# Substitutions in a nanobody against a plasmid stabilization protein

The starting design was a 125-residue nanobody modelled against a plasmid stabilization protein from the Nitrospinae/Tectomicrobia group. All structures and changes in binding described here came from computation, not experiment.

Target sequence: MIPVIFHQDAEAELKEAIAYYERQRAGLGISFQTEVEEAVQLIQQNPRRFPRHHEFGLRGYQTKRFPYTIFYLELDEAAWIVAVAHQRRRPGYWAHRISM

Starting nanobody: QVQLQESGGGLVQPGGSLRLSCAASGLTSIIITTGWFRQAPGKEREFVAMIISGSDYTDYADSVKGRFTISRDNGKNTVYLQMDSLKPEDTAVYYCAAKTVGRGLWVRSNPQDSWGQGTQVTVSS

Predicted starting complex, target first:
């Protein structure tokens, strides 16, 4: 398994979403967290598993039960989690996390 | 910490070509993005080109599009800037830069920028 590295803001987005869903209903935040953790494990097993998006060639996993996309980059020896992005956020709002 | 070493600069005639190299070394950091910047005397440092690791997405400043090409070695420790159809206005010190993150399993890391020392490119008759 390759290591996984979260951008600080991606981790914050994950934590914020977990808290939001847990406020909606007990256990819902845990369900969101579980889906994200399972997706990360799939990425660790095969970093090229999910398709590329147009912007910067990042790969994305769209959660099945929640309106989120996990944007990541397969690096030489790691997976770099760029964003845990809600569908209604402006596309590419995270671009400064990766560009020069 | 990544260390960047530029090479390949020099004196060339207008219309000529040069190939710059940026060799990365360092034990603990992973490169997300590598870029080239340049600074002419009395001017601000300006973006030239970048390449994103993994995806190999590239972007260029408008002033160099179609003339310059950024690429990565299959070994992934060296980035090149092929400069064709050089003009006197391309004269500058060229800097390699990298955006890097720390290694580790399930770690949080903000990207950090690292810079090379620069290599002089002079385009003159």
């Amino acid at each position: 398994m390759i290591p996984v590295i979260f951008h600080q803001d991606a981790e914050a987005e994950l934590k914020e979403a977990i808290a939001y869903y847990e406020r909606q209903r007990a256990g819902l935040g845990i369900s969101f967290q579980t889906e994200v953790e399972e997706a990360v494990q799939l990425i660790q097993q095969n970093p090229r598993r999910f398709p590329r998006h147009h912007e910067f060639g990042l790969r994305g996993y769209q959660t099945k039960r929640f309106p989120y996309t996990i944007f990541y980059l397969e690096l030489d020896e790691a997976a770099w989690i760029v964003a845990v992005a809600h569908q209604r956020r402006r596309p590419g709002y995270w671009a400064h996390r990766i560009s020069m | 910490q990544v260390q960047l070493q530029e090479s390949g600069g020099g004196l060339v005639q207008p219309g000529g070509s040069l190939r710059l190299s940026c060799a990365a070394s360092g034990l603990t950091s992973i490169i997300i993005t590598t870029g080239w910047f340049r600074q002419a005397p009395g001017k601000e440092r300006e973006f030239v080109a970048m390449i994103i690791s993994g995806s190999d997405y590239t972007d260029y400043a408008d002033s160099v599009k179609g003339r310059f090409t950024i690429s990565r070695d299959n070994g992934k420790n060296t980035v090149y800037l092929q400069m064709d159809s050089l003009k006197p206005e391309d004269t500058a010190v060229y800097y390699c830069a990298a955006k890097t993150v720390g290694r580790g399993l399930w770690v949080r890391s903000n990207p950090q920028d690292s810079w090379g020392q620069g290599t002089q490119v002079t385009v003159s008759s």

Residues are numbered sequentially along each chain, without an antibody numbering scheme. The binder's CDR3 ran alongside a target strand, making backbone hydrogen bonds with V4 and F6 and salt bridges with E11 and E77. CDR1 lay against target L75, W80 and the chain's end at I98 and M100, while CDR2 gathered around target F56 and L73. Each round altered the parent sequence, meaning the best design up to that point, and was compared with it.

## Round 1: S53→P/L105→I

This pair was predicted to impair binding and was dropped. In CDR2, binder S53 had only grazed target L73 and L75, and proline made no lasting contact. In CDR3, isoleucine touched target P3 as leucine had. Binder I32 also lost contact with target I98. Both new residues restrict the backbone, which may have shifted the loops.

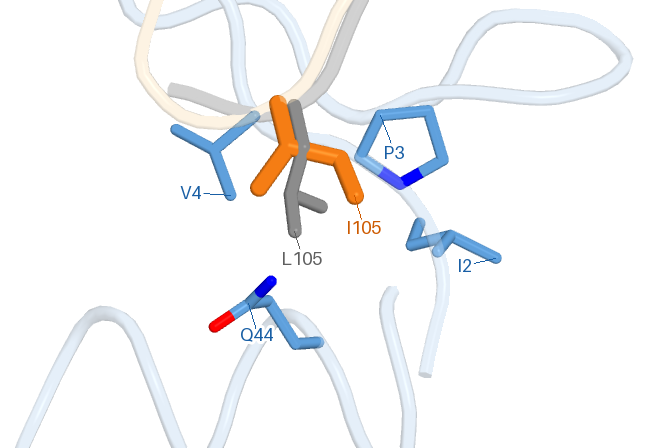
L105→I near target P3 and V4, with the old side chain gray, the new one orange and target residues blue. Only one of the repeated predictions is pictured each time, with dashes for its possible hydrogen bonds; the description keeps to bonds found in a majority of the models.

## Round 2: I30→V/S53→W

Predicted binding was essentially unchanged, so the parent sequence stayed. The shorter valine in CDR1 still reached target L75. Tryptophan, despite its bulk, only brushed target L73 and L75, as serine had, suggesting that it found no pocket to fill.

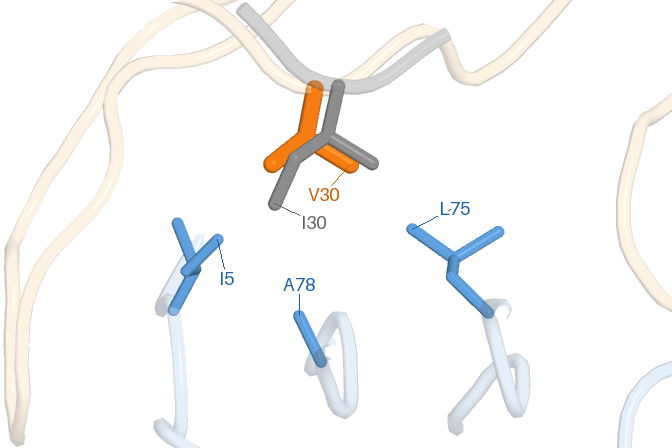
I30→V beside target I5, L75 and A78.

## Round 3: T33→I/R103→K

These substitutions were predicted to impair binding and were not kept. Lysine preserved the CDR3 salt bridge to target E77. In CDR1, isoleucine touched target I98, S99 and M100, but lacked the hydroxyl needed for threonine's hydrogen bond to the I98 backbone. Binder I32 and M50 also lost contacts, making position 33 the likelier cause.

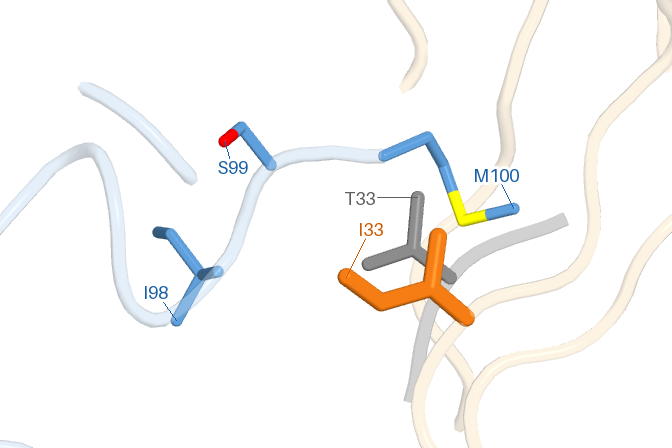
T33→I beside target I98, S99 and M100.

## Round 4: I52→L/V101→L

Binding was predicted to be impaired, and both leucines were discarded. Binder L101 in CDR3 still met target W80, while L52 in CDR2 kept target L73 and I98 but lost F56. Binder I32, M50 and K99 also lost contacts with target I98 or F56. Hydrophobic character was conserved, so side-chain shape probably mattered at one or both positions.

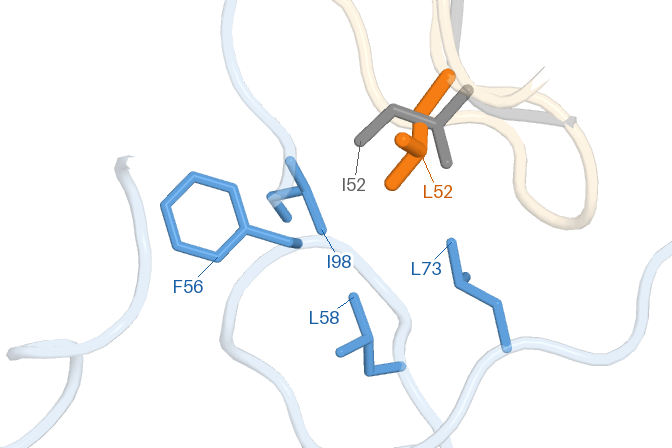
I52→L among target F56, L58, L73 and I98.

## Round 5: I32→D/S55→Y

This combination was predicted to impair binding severely and was rejected. The variant could not be placed reliably on the target, so its contacts are unknown. Binder I32 had rested against target W80 and I98, a nonpolar setting poorly suited to aspartate. Binder S55 had hydrogen-bonded to the target's F56 backbone beside G57, where tyrosine might not fit. Either could explain the result.

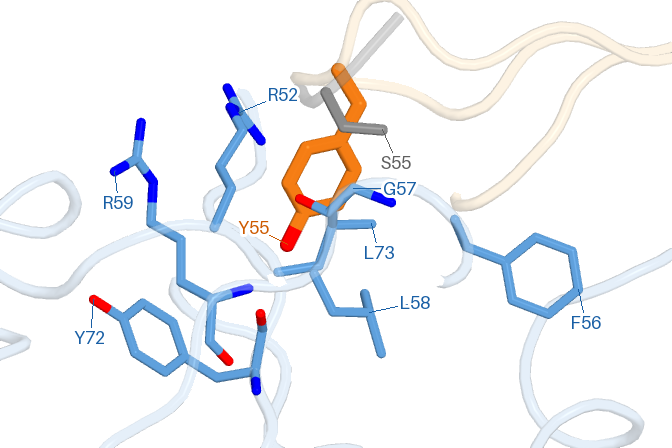
S55→Y near target R52, F56 and G57, with the variant laid onto the parent's pose.

## Round 6: M50→R/G104→P

The pair was predicted to impair binding, leaving the parent sequence in place. Binder M50 in CDR2 had spanned target F56, S99 and M100, whereas arginine reached only S99. In CDR3, proline touched target P3 and I5 more fully than glycine had. Trading a flexible hydrophobic chain for a charged one may have outweighed that gain, although proline could also have strained the loop.

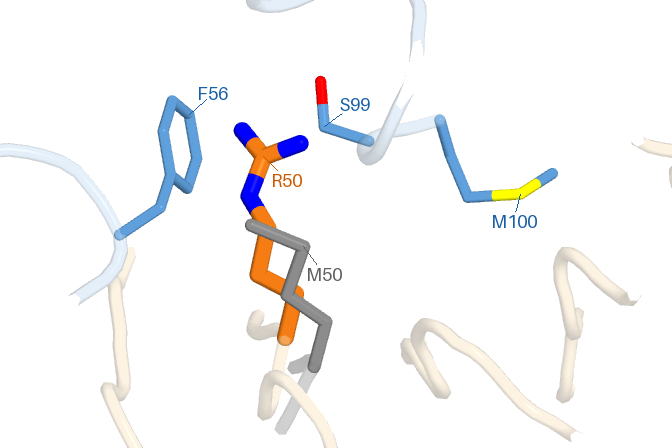
M50→R near target F56, S99 and M100.

## Round 7: A97→W/P111→H

These CDR3 substitutions were also predicted to impair binding and were set aside. Tryptophan made fuller contact with target M100, and histidine retained proline's neighbors, target H7 and W80. However, the binder shifted: its I30 moved from target L75 to A78, and its I32 and T33 lost their hold on target I98. New contacts with target L75 and D76 apparently did not compensate.

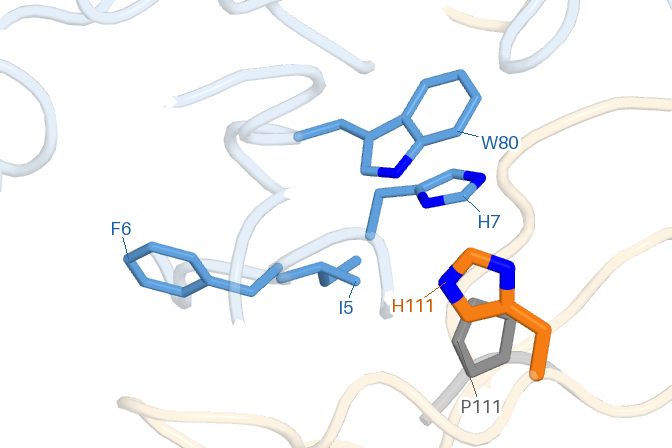
P111→H near target H7 and W80, with the old binder laid onto the new pose.

## Round 8: N110→M

This substitution made no clear difference to predicted binding and was not retained. The CDR3 asparagine had hydrogen-bonded to both the backbone and side chain of target Q8. Methionine gave up those bonds and lay against target H7 and Q8. Either the bonds contributed little or the added packing offset their loss.

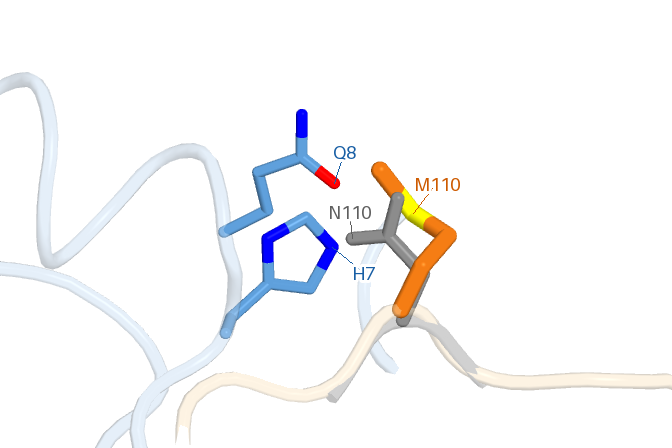
N110→M beside target H7 and Q8.

## Round 9: R108→K/S109→P

Predicted binding stayed about level, and the parent sequence was kept. In CDR3, lysine lost arginine's contacts with target Q8 and E11, including the salt bridge. Proline, which has no backbone NH, lost serine's hydrogen bond to target F6, and binder V107 lost its bond to F6 too. The contacts do not explain why these losses cost so little.

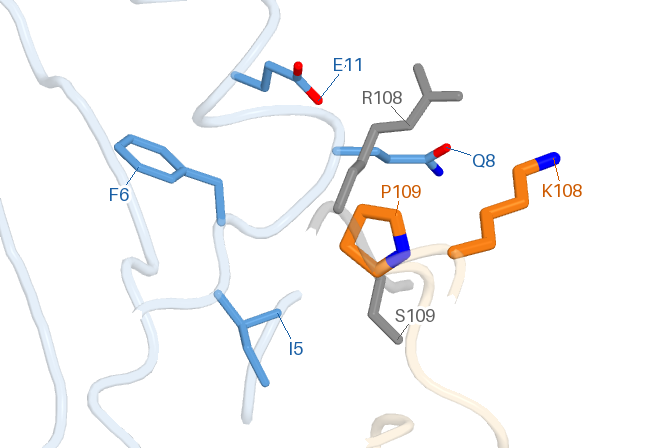
R108→K/S109→P near target I5, F6, Q8 and E11.

## Round 10: K99→D

On its own, this substitution was predicted to impair binding greatly, and it was discarded. No dependable arrangement of the complex emerged. Binder K99 in CDR3 had lain against target I98 and M100, which suit the long hydrocarbon portion of lysine. Aspartate probably removed that packing and put a negative charge in a nonpolar spot, though the effects of length and charge could not be separated.

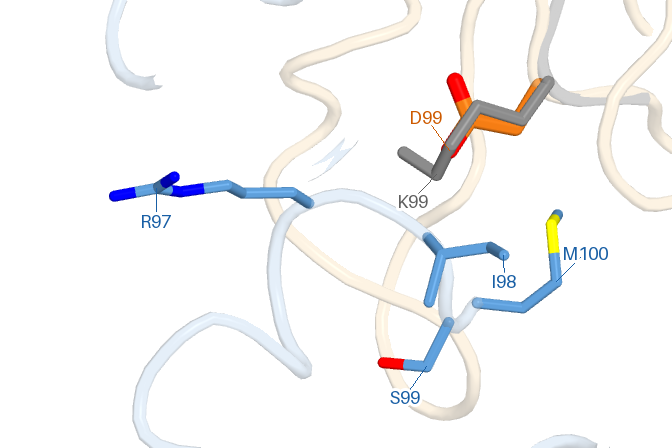
K99→D near target R97, I98, S99 and M100, with the variant laid onto the parent's pose.

## Round 11: W106→P/V107→H

Together these were predicted to improve binding, and the variant became the parent sequence. In CDR3, proline gave up tryptophan's contacts with target F6 and V40 and its backbone bond to V4. Histidine kept valine's backbone bond to target F6 but lost V4 and I5, and binder I52 lost target I98. These losses do not account for the gain. Proline may have stiffened the loop in a useful shape, but neither substitution was tested alone.

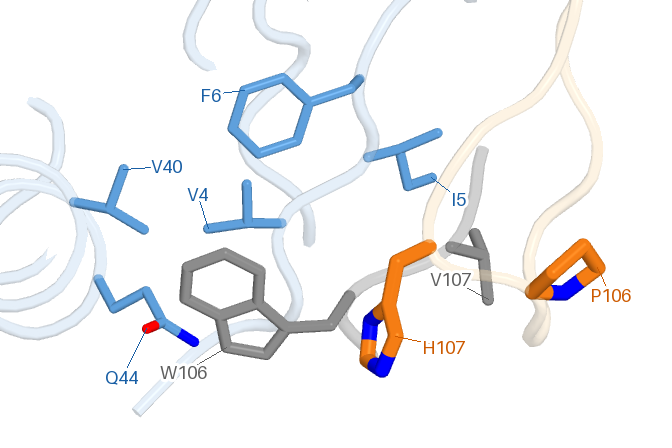
W106→P/V107→H near target V4, I5, F6 and V40.

## Round 12: V101→I

This single substitution was predicted to improve binding and was carried forward. Valine had touched target W80, and isoleucine, one carbon larger, reached I5 as well. It probably filled spare hydrophobic space between these strand residues. The equally large leucine in round 4 had not reached I5, which hints that branching mattered, although that variant also changed position 52.

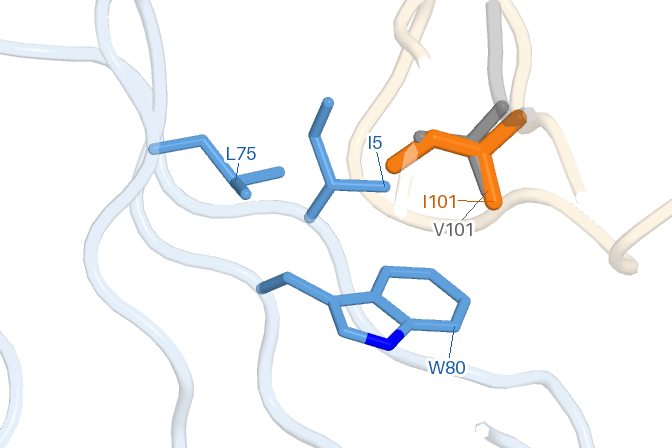
V101→I among target I5, L75 and W80.

## Round 13: T33→A

Alanine here was predicted to impair binding, so threonine stayed. The smaller residue still touched target M100 but could not hydrogen-bond to the I98 backbone. The larger isoleucine of round 3 had lost the same bond, pointing to the hydroxyl as the feature that mattered.

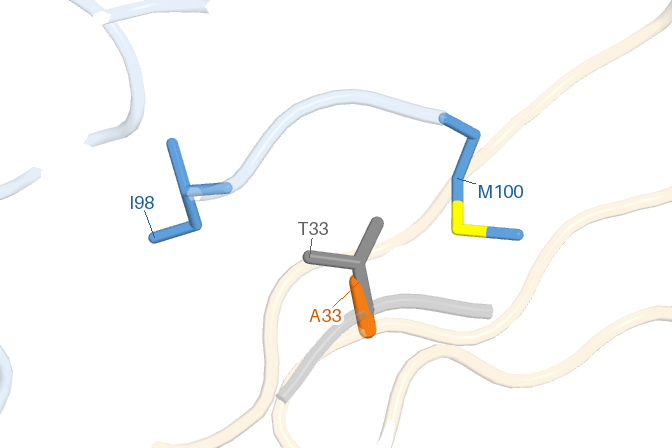
T33→A beside target I98 and M100.

## Round 14: R108→T

Binding was predicted to remain much the same, and arginine was retained. Threonine touched target F6, Q8 and E11 without a salt bridge. Arginine had paired with E11 but also sat near the positive target K15, so attraction and repulsion may have partly cancelled.

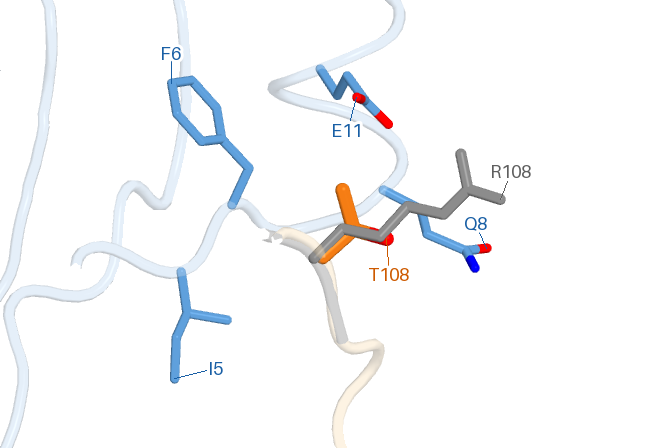
R108→T near target F6, Q8 and E11.

## Round 15: T33→I/S109→A

This pair was predicted to impair binding sharply and was dropped. Alanine preserved serine's backbone bond to target F6, while isoleucine again lost the bond to the target's I98 backbone. CDR2 also rearranged: binder S55 left target F56 and G57, and binder G54 and framework R72 engaged target D76. Earlier rounds implicate position 33, though alanine may have added to the loss.

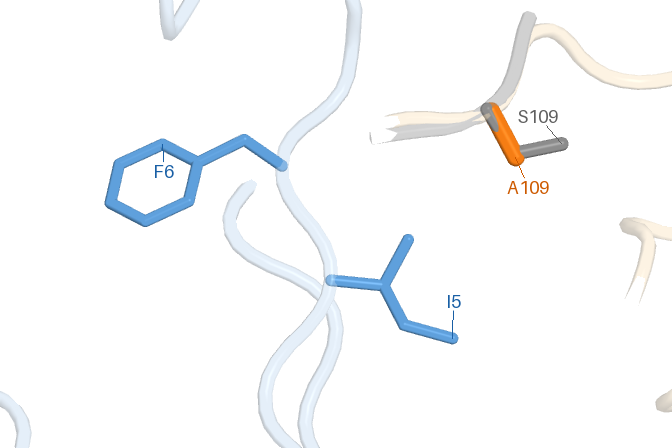
S109→A beside target I5 and F6.

## Round 16: I30→S/S109→R

The combination was predicted to improve binding and became the parent sequence. Arginine kept the backbone bond to target F6, added one to Q8 and lay against target I5 and W80, a surface suited to its long chain. Serine at position 30 gave up target L75, which binder I101 now reached. Binder S29 met target E77 as binder R103 lost its salt bridge there. Arginine's contacts offer a plausible explanation, but its effect was not isolated.

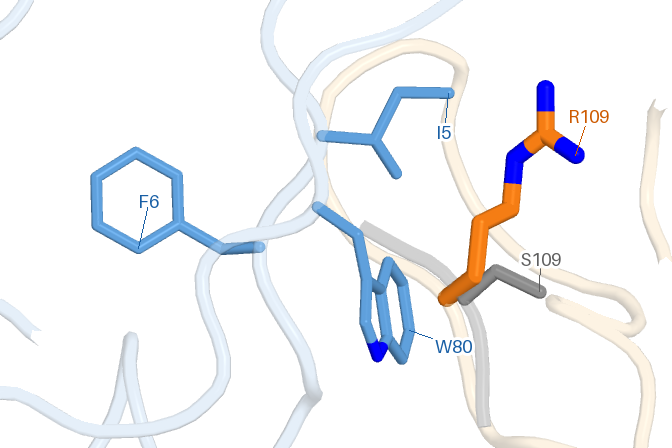
S109→R beside target I5, F6 and W80.

## Round 17: R108→A

This substitution left predicted binding roughly unchanged and was not adopted. Alanine still touched target E11 but lost the salt bridge and the hydrogen bond to target Q8. Elsewhere, binder R109 lost target W80, and framework K76 paired with target D76. As with lysine and threonine, the result suggested that the E11 salt bridge was dispensable.

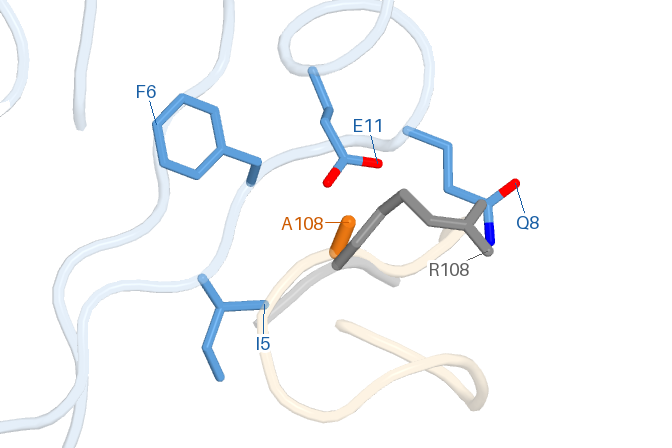
R108→A near target F6, Q8 and E11.

## The resulting design

The best design came from round 16 and carried I30→S/V101→I/W106→P/V107→H/S109→R. It was predicted to bind far better than the starting design, with a confidently modelled interface in which binder H107 also hydrogen-bonded to target E11.

Final nanobody: QVQLQESGGGLVQPGGSLRLSCAASGLTSSIITTGWFRQAPGKEREFVAMIISGSDYTDYADSVKGRFTISRDNGKNTVYLQMDSLKPEDTAVYYCAAKTIGRGLPHRRNPQDSWGQGTQVTVSS

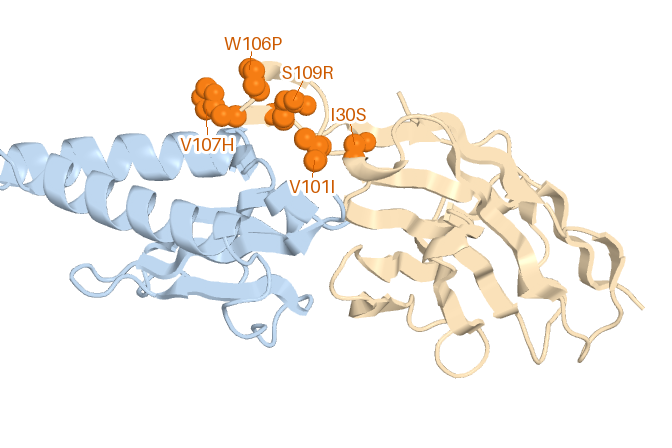
The final complex, with the target pale blue, the binder pale orange and side chains that differ from the start shown as orange spheres.

## What this target wants from a binder

Around target I98 and M100, the predictions favored threonine at binder position 33, whose hydroxyl bonded to the target backbone, and the long lysine at 99. These positions had the clearest support from single substitutions. Paired substitutions gave weaker support for keeping hydrophobic I32, M50 and I52 against the surface formed by target F56, L73, W80 and I98, with a small polar S55 beside the target's F56 backbone.

On the target's I5, L75 and W80 patch, the predictions favored isoleucine at binder 101. The best design also placed a long arginine at 109 against target I5 and W80, with backbone bonds from 107 and 109 to target F6. Proline at 106 with histidine at 107 was favored as a pair, for reasons that remained unclear. Binder positions 108 and 110, facing target Q8 and E11, appeared tolerant, as did position 30.

The predictions argued against removing the hydroxyl at binder 33 or placing aspartate at 99. Less certainly, they disfavored charge at 32 or 50 and bulk at 55 or 97, particularly when such changes loosened the binder's hold on target F56 and I98.